Tuning a nanobody against an L7Ae-like protein

The starting design is a 126-residue nanobody set against a ribosomal protein L7Ae-like protein from Planococcaceae. All structures and binding outcomes here are computed predictions, not laboratory measurements.

Target sequence: MSNEKVKQTSEIIIGTKQTVKALKSGIVQEVIVAKDANDRMTKQIVHLALEKGIRIEFADSRLKLGKAYGINVGAAAVAITG

Starting nanobody: QVQLVETGGGLVQPGGSLRLSCTASGFSVSSYIMNWVRQAPGKGLEWLSGIIHVFGYEYYADSVKGRFTISRDNAKNTLYLQMNSLQPDDTAVYFCAKNGDFSGGSGSGGFDYDYWGQGTQVTVSS

The predicted pose of the binder on its target:
Amino acid sequence: MSNEKVKQTSEIIIGTKQTVKALKSGIVQEVIVAKDANDRMTKQIVHLALEKGIRIEFADSRLKLGKAYGINVGAAAVAITG
Amino acid sequence: QVQLVETGGGLVQPGGSLRLSCTASGFSVSSYIMNWVRQAPGKGLEWLSGIIHVFGYEYYADSVKGRFTISRDNAKNTLYLQMNSLQPDDTAVYFCAKNGDFSGGSGSGGFDYDYWGQGTQVTVSS
């Protein structure tokens, strides 16, 4: 069962560049990465998350991840801060 | 019943090599993010390497890049860590660890592994 407290109080960062920046600054609690996003920036996000022990989730696609957060063109990565 | 068992540790001289093994039961190593971490005496956990089921890439901490190699054998359900050019600073208990598949925000700023092995001791000394 999900922890509903985190969902209600979390801030959302959208996009690969901003997610990398947030990971480096230490404010990220979880990242969500689209399965069809397989580029250099996405690889860096995963590396930083593993190194920092941050939870990684996978969304089925950029389109699906974007729609979940109101982004019509899709999103390769989303960071959840808290 | 999930279980992870590390083997292959021991005493080695500086510059030497060891290969650690981690045999999993109760789940498939090919279906999860799998990691090697270590804990030196009196220190916290240090993430060393990970392998991701979705993309199939191997990732390394800067401190071990070029010296350590992670791999897996899906038929044996086993994860490996080949460690070369070992130095006294590599002395630690080494664990393999499985990331959870749960998405509910419990991982604020820490390692979020749901299962660990018992660890295997690696000692590098002259």

Numbering runs sequentially along each chain, without an antibody scheme. The binder's CDR1 residue Ile33 and CDR2 residues Ile52, His53, Val54 and Phe55 gather around Phe58 on a target strand. Binder Trp47, Tyr57, Tyr59 and Tyr60 lie along the target helix carrying Lys43, Val46, His47 and Leu50, while CDR3 reaches target Gly53 and Arg55. Each candidate mutates the running best and is compared with it.

1. S108G, in CDR3, leaves predicted binding about the same. Serine only grazes target Gln29, and glycine makes no lasting contact, so there seems little to lose. The starting design remains the running best.

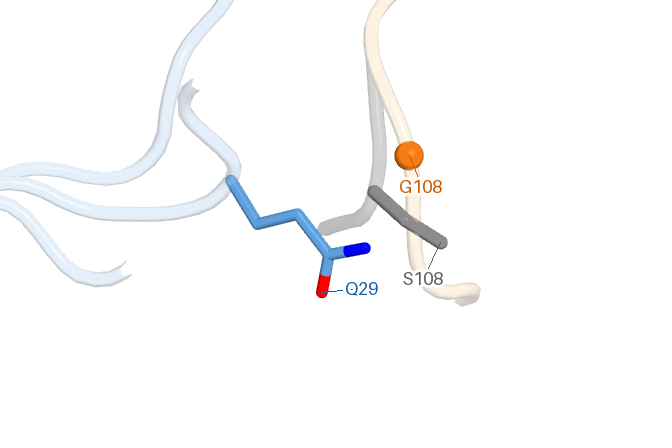
S108G near target Gln29, with the old side chain in gray, the new in orange and target residues in blue. Here and below, any dashes link polar atoms that lie close in one sampled model; the discussion ignores those that don't recur across predictions.

2. D112N, in CDR3, is predicted to improve binding. Aspartate forms a salt bridge with target Arg55. Neutral asparagine instead rests against that arginine and makes a backbone-to-backbone hydrogen bond with target Gly53, while binder Asp101 gains a backbone hydrogen bond to the arginine. These bonds may outweigh the lost charge pair. The mutation is carried forward.

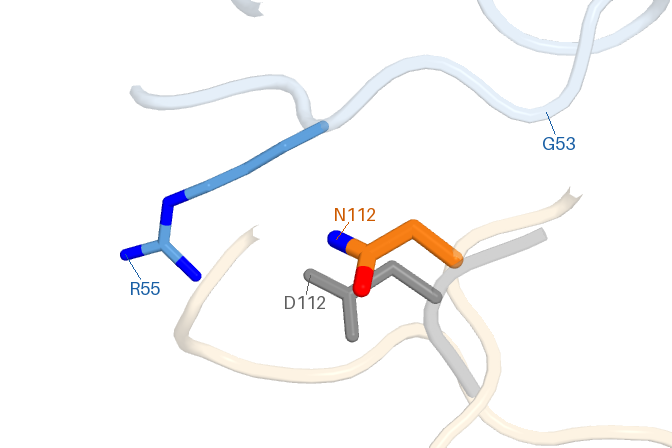
D112N with target Gly53 and Arg55.

3. G100D, in CDR3, ranks worse and is dropped. Glycine brushes target Arg55, whereas aspartate finds no steady partner. Binder Phe111 picks up target Glu51, but the new hydrogen bonds from binder Asp101 and Asn112 disappear. Glycine's flexibility may let the loop adopt the shape those bonds need.

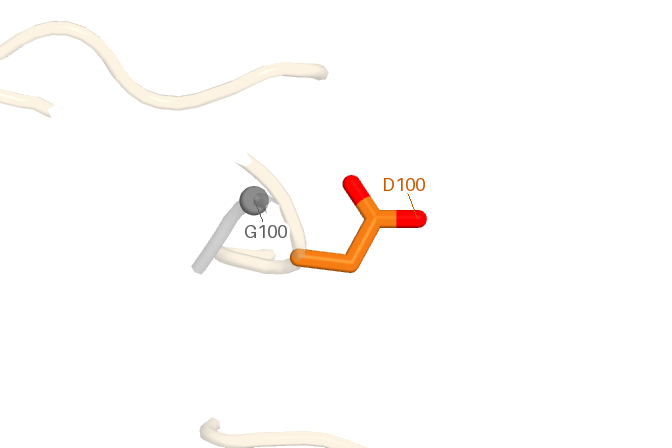
The G100D site on the binder.

4. I33M in CDR1 and N112Y in CDR3 together bring a large predicted loss. Beforehand, Ile33 touches target Ile56, and Asn112 engages target Gly53 and Arg55. The candidate cannot be placed reliably on the target, so its contacts cannot tell us which mutation is responsible. Neither is kept.

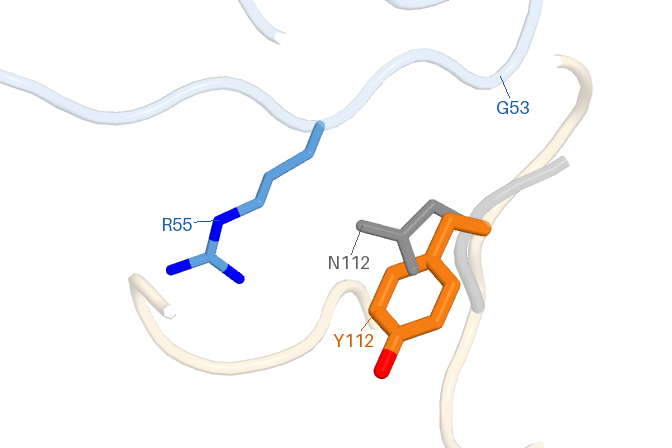
N112Y with target Gly53 and Arg55, the candidate overlaid on the earlier pose.

5. With Y57D, in CDR2, predicted binding is stronger. Tyrosine hydrogen-bonds to target Asn38 and leans on target Lys43. Aspartate forms a salt bridge with that lysine, and binder Phe55 now meets the asparagine. Pairing opposite charges plausibly explains the gain, and this candidate becomes the running best.

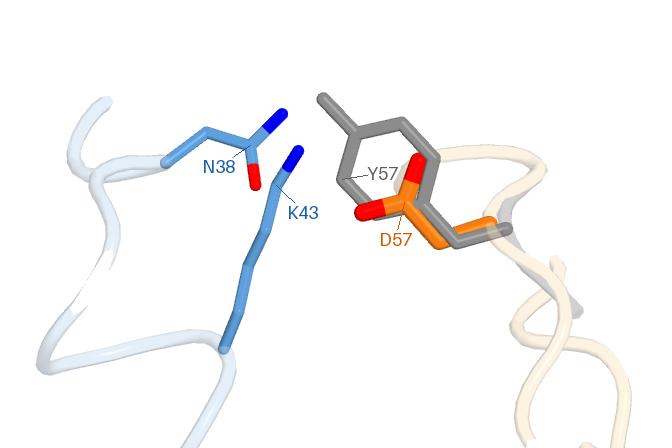
Y57D with target Asn38 and Lys43.

6. I52M, in CDR2, ranks far worse, so isoleucine stays. Both side chains touch target Val46, Leu50 and Phe58, and the contacts alone do not explain the result. Branched isoleucine may fit this hydrophobic patch more snugly than the longer, more flexible methionine.

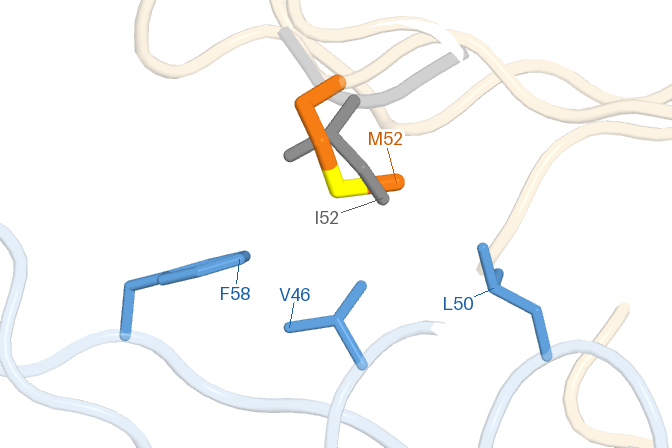
I52M with target Val46, Leu50 and Phe58.

7. G110F, in CDR3, makes little predicted difference and is not adopted. Glycine skims target Gly53, and the phenylalanine ring settles on nothing. Extra hydrophobic surface presumably offers little without a partner to bury it against.

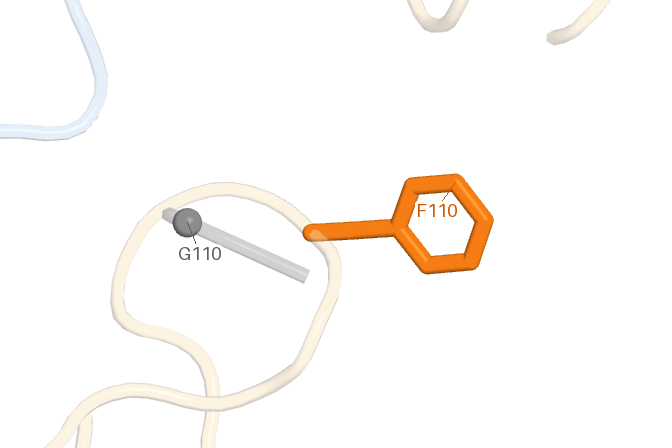
G110F, with the earlier binder overlaid on the new pose.

8. Y59W in CDR2 with N112Q in CDR3 is predicted to impair binding greatly. Tyr59 spans target Lys43, Val46, His47 and Leu50, whereas tryptophan misses the valine. Glutamine still touches target Gly53 but loses the backbone bond. The pose shifts, and binder Asp101 loses its bond to target Arg55. Either larger side chain could be the cause, and both are discarded.

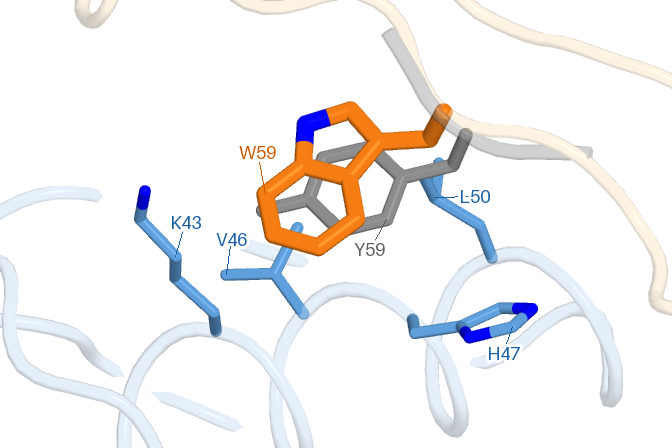
Y59W with target Lys43, Val46, His47 and Leu50.

9. F102Y, in CDR3, ranks about the same. Phenylalanine lies against target Arg55 and Glu57, while tyrosine meets them only lightly. Close packing here appears to matter little, and the running best is unchanged.

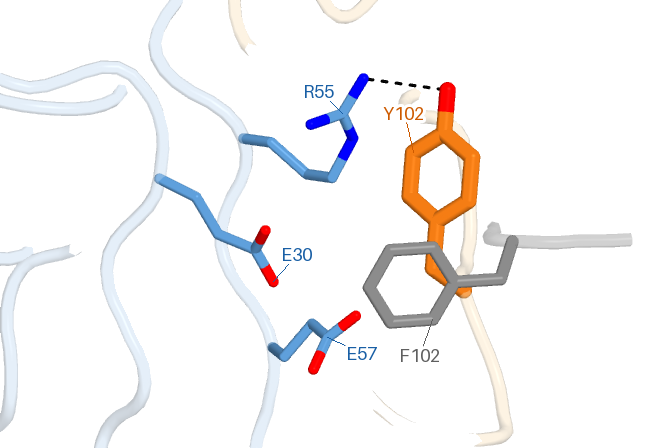
F102Y with target Glu30, Arg55 and Glu57.

10. Combining D57T in CDR2 with G110S in CDR3 gives a predicted loss. Uncharged threonine gives up the salt bridge to target Lys43, and serine adds only a glancing touch on target Lys52 to the one on Gly53. The missing bridge is a plausible cause, though neither mutation is tested alone. Both are dropped.

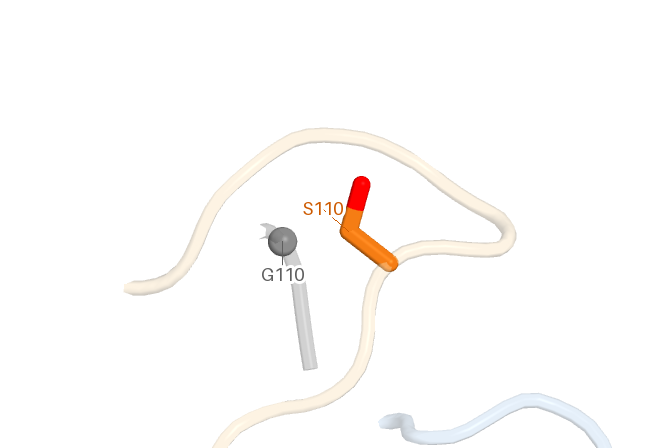
The G110S site on the binder.

11. With I52Y and F102Y together, predicted binding is much weaker, and neither is kept. Tyr52 retains target Val46 and Phe58 but loses Leu50, while Tyr102 retains target Glu57 but loses Arg55. The nanobody shifts, separating its Ile33 from target Ile56 and its Val54 from target Phe58. Since F102Y alone is predicted to be harmless, the bulky ring at position 52 is the likelier cause.

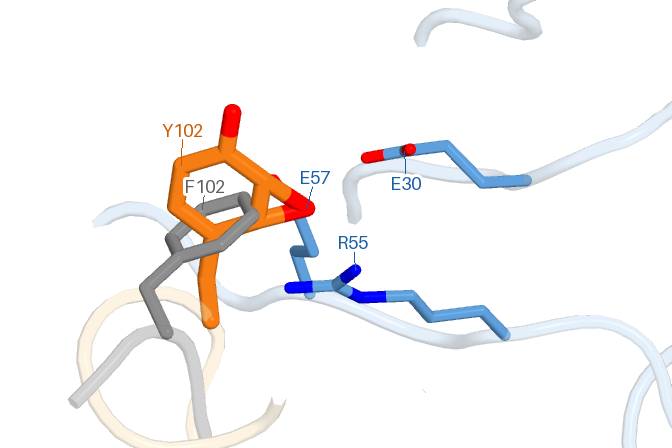
F102Y with target Glu30, Arg55 and Glu57, the earlier binder overlaid on the new pose.

12. I33W, in CDR1, is predicted to be very harmful. Isoleucine nestles against target Ile56 and Phe58, but with tryptophan no dependable binding arrangement emerges. The large indole probably does not fit there, and Ile33 stays.

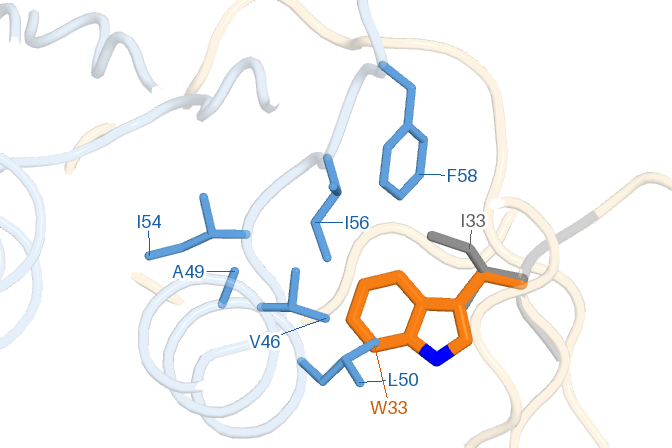
I33W overlaid on the earlier pose, with target residues including Val46, Leu50, Ile56 and Phe58.

13. F55R in CDR2 and F111R in CDR3 together yield a predicted gain. Binder Phe55 touches target Lys35, Asn38 and Phe58; its replacement keeps Asn38 and hydrogen-bonds to the Lys35 backbone. Binder Phe111 hardly reaches target Gly53, whereas arginine rests on it and bonds to the backbone of target Glu51. Arginine's long reach and hydrogen-bond donors suit exposed backbone carbonyls, though the credit cannot be divided between the mutations. Both are carried forward, even though binder Ile52 loses target Leu50 and binder Asp57 loses its salt bridge.

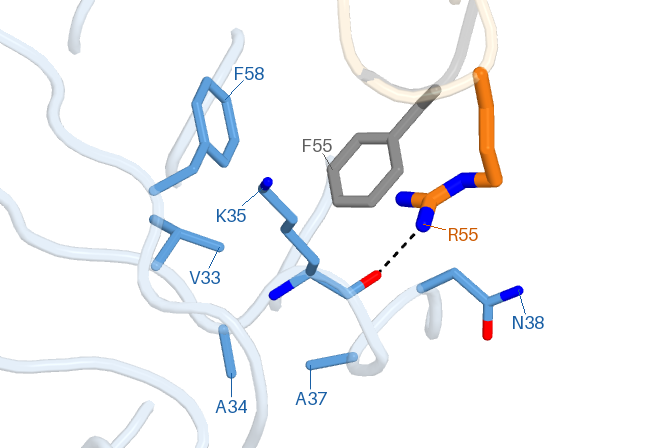
F55R with target residues including Lys35, Asn38 and Phe58.

14. V54A, in CDR2, causes a large predicted loss and is rejected. Valine contacts target Lys35 and Phe58, and alanine seems too short to hold either. A new contact between binder Phe102 and target Glu30 evidently does not compensate.

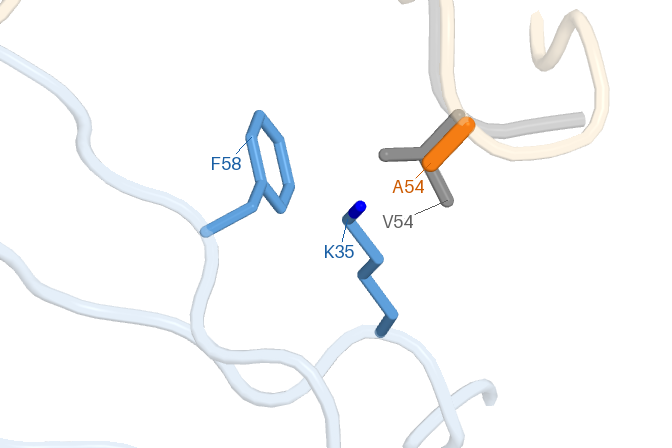
V54A with target Lys35 and Phe58.

15. The candidate carrying I33V and Y59N ranks far worse. Valine leaves target Ile56 and Phe58 and merely grazes Leu50. Asparagine keeps only Leu50 among the tyrosine's partners on the target helix, and binder Tyr60 loses its backbone hydrogen bond to target His47. Both smaller side chains give up packing, so either may contribute. Neither is retained.

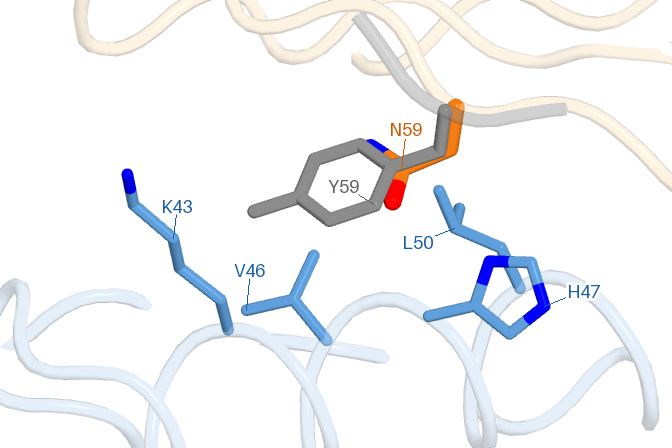
Y59N with target Lys43, Val46, His47 and Leu50.

16. V54L with R111S is predicted to impair binding, and the pair is set aside. Leucine preserves valine's contacts with target Lys35 and Phe58. Serine loses the arginine's hold on target Glu51 and Gly53, and binder Asn112 loses its backbone bond to that glycine. This points toward R111S, although a poorer leucine fit cannot be excluded.

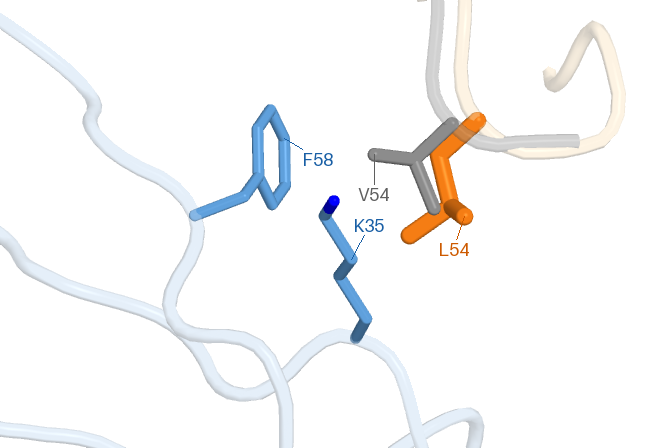
V54L with target Lys35 and Phe58.

17. F102Y, tried on the current running best, leaves predicted binding essentially unchanged. Contact with target Arg55 again becomes lighter, and the added hydroxyl brings no apparent benefit. Phenylalanine stays.

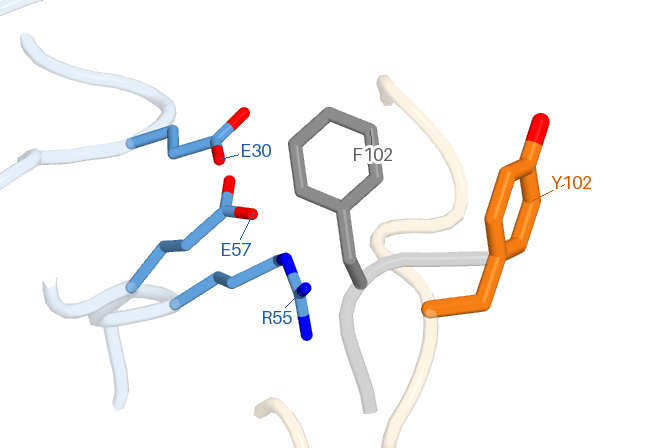
F102Y beside target Glu30, Arg55 and Glu57.

The overall best is candidate 13, which carries F55R, Y57D, F111R and D112N. It ranks far better than the start, and its interface is predicted with confidence.

Final nanobody: QVQLVETGGGLVQPGGSLRLSCTASGFSVSSYIMNWVRQAPGKGLEWLSGIIHVRGDEYYADSVKGRFTISRDNAKNTLYLQMNSLQPDDTAVYFCAKNGDFSGGSGSGGRNYDYWGQGTQVTVSS

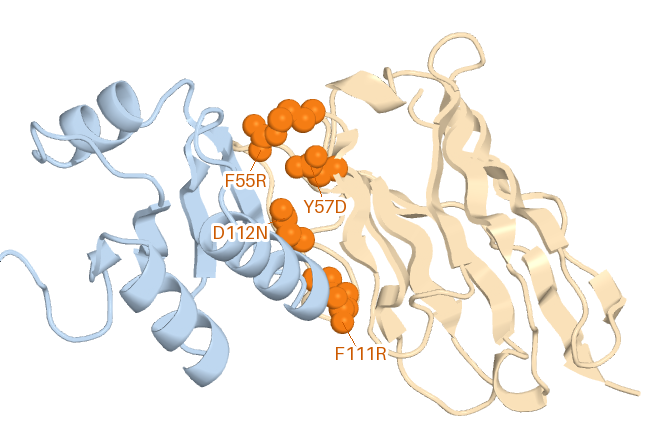
The final complex, with the target in pale blue, the binder in pale orange and side chains that differ from the start as orange spheres.

The predictions favor a closely fitted hydrophobic center: branched aliphatic side chains at binder Ile33, Ile52 and Val54, which join His53 around target Phe58. Along the target helix, they favor keeping the aromatic packing of binder Trp47 and Tyr59 and the backbone bond from Tyr60, although Tyr59 is only replaced alongside other mutations and the other two are untested.

Around that center, the predictions favor polar residues. Arginines at binder positions 55 and 111, tested as a pair, reach the target backbone at Lys35 and Glu51, and asparagine at binder position 112 supports a backbone bond to target Gly53. Aspartate at binder position 57 is predicted to be helpful when introduced, though its salt bridge is absent from the final model.

Binder positions 102, 108 and 110 tolerate the single mutations tried, without predicted gain. The changes to avoid are those that enlarge, trim or reshape the hydrophobic center, and those, like G100D, that cost CDR3 its backbone hydrogen bonds to the target.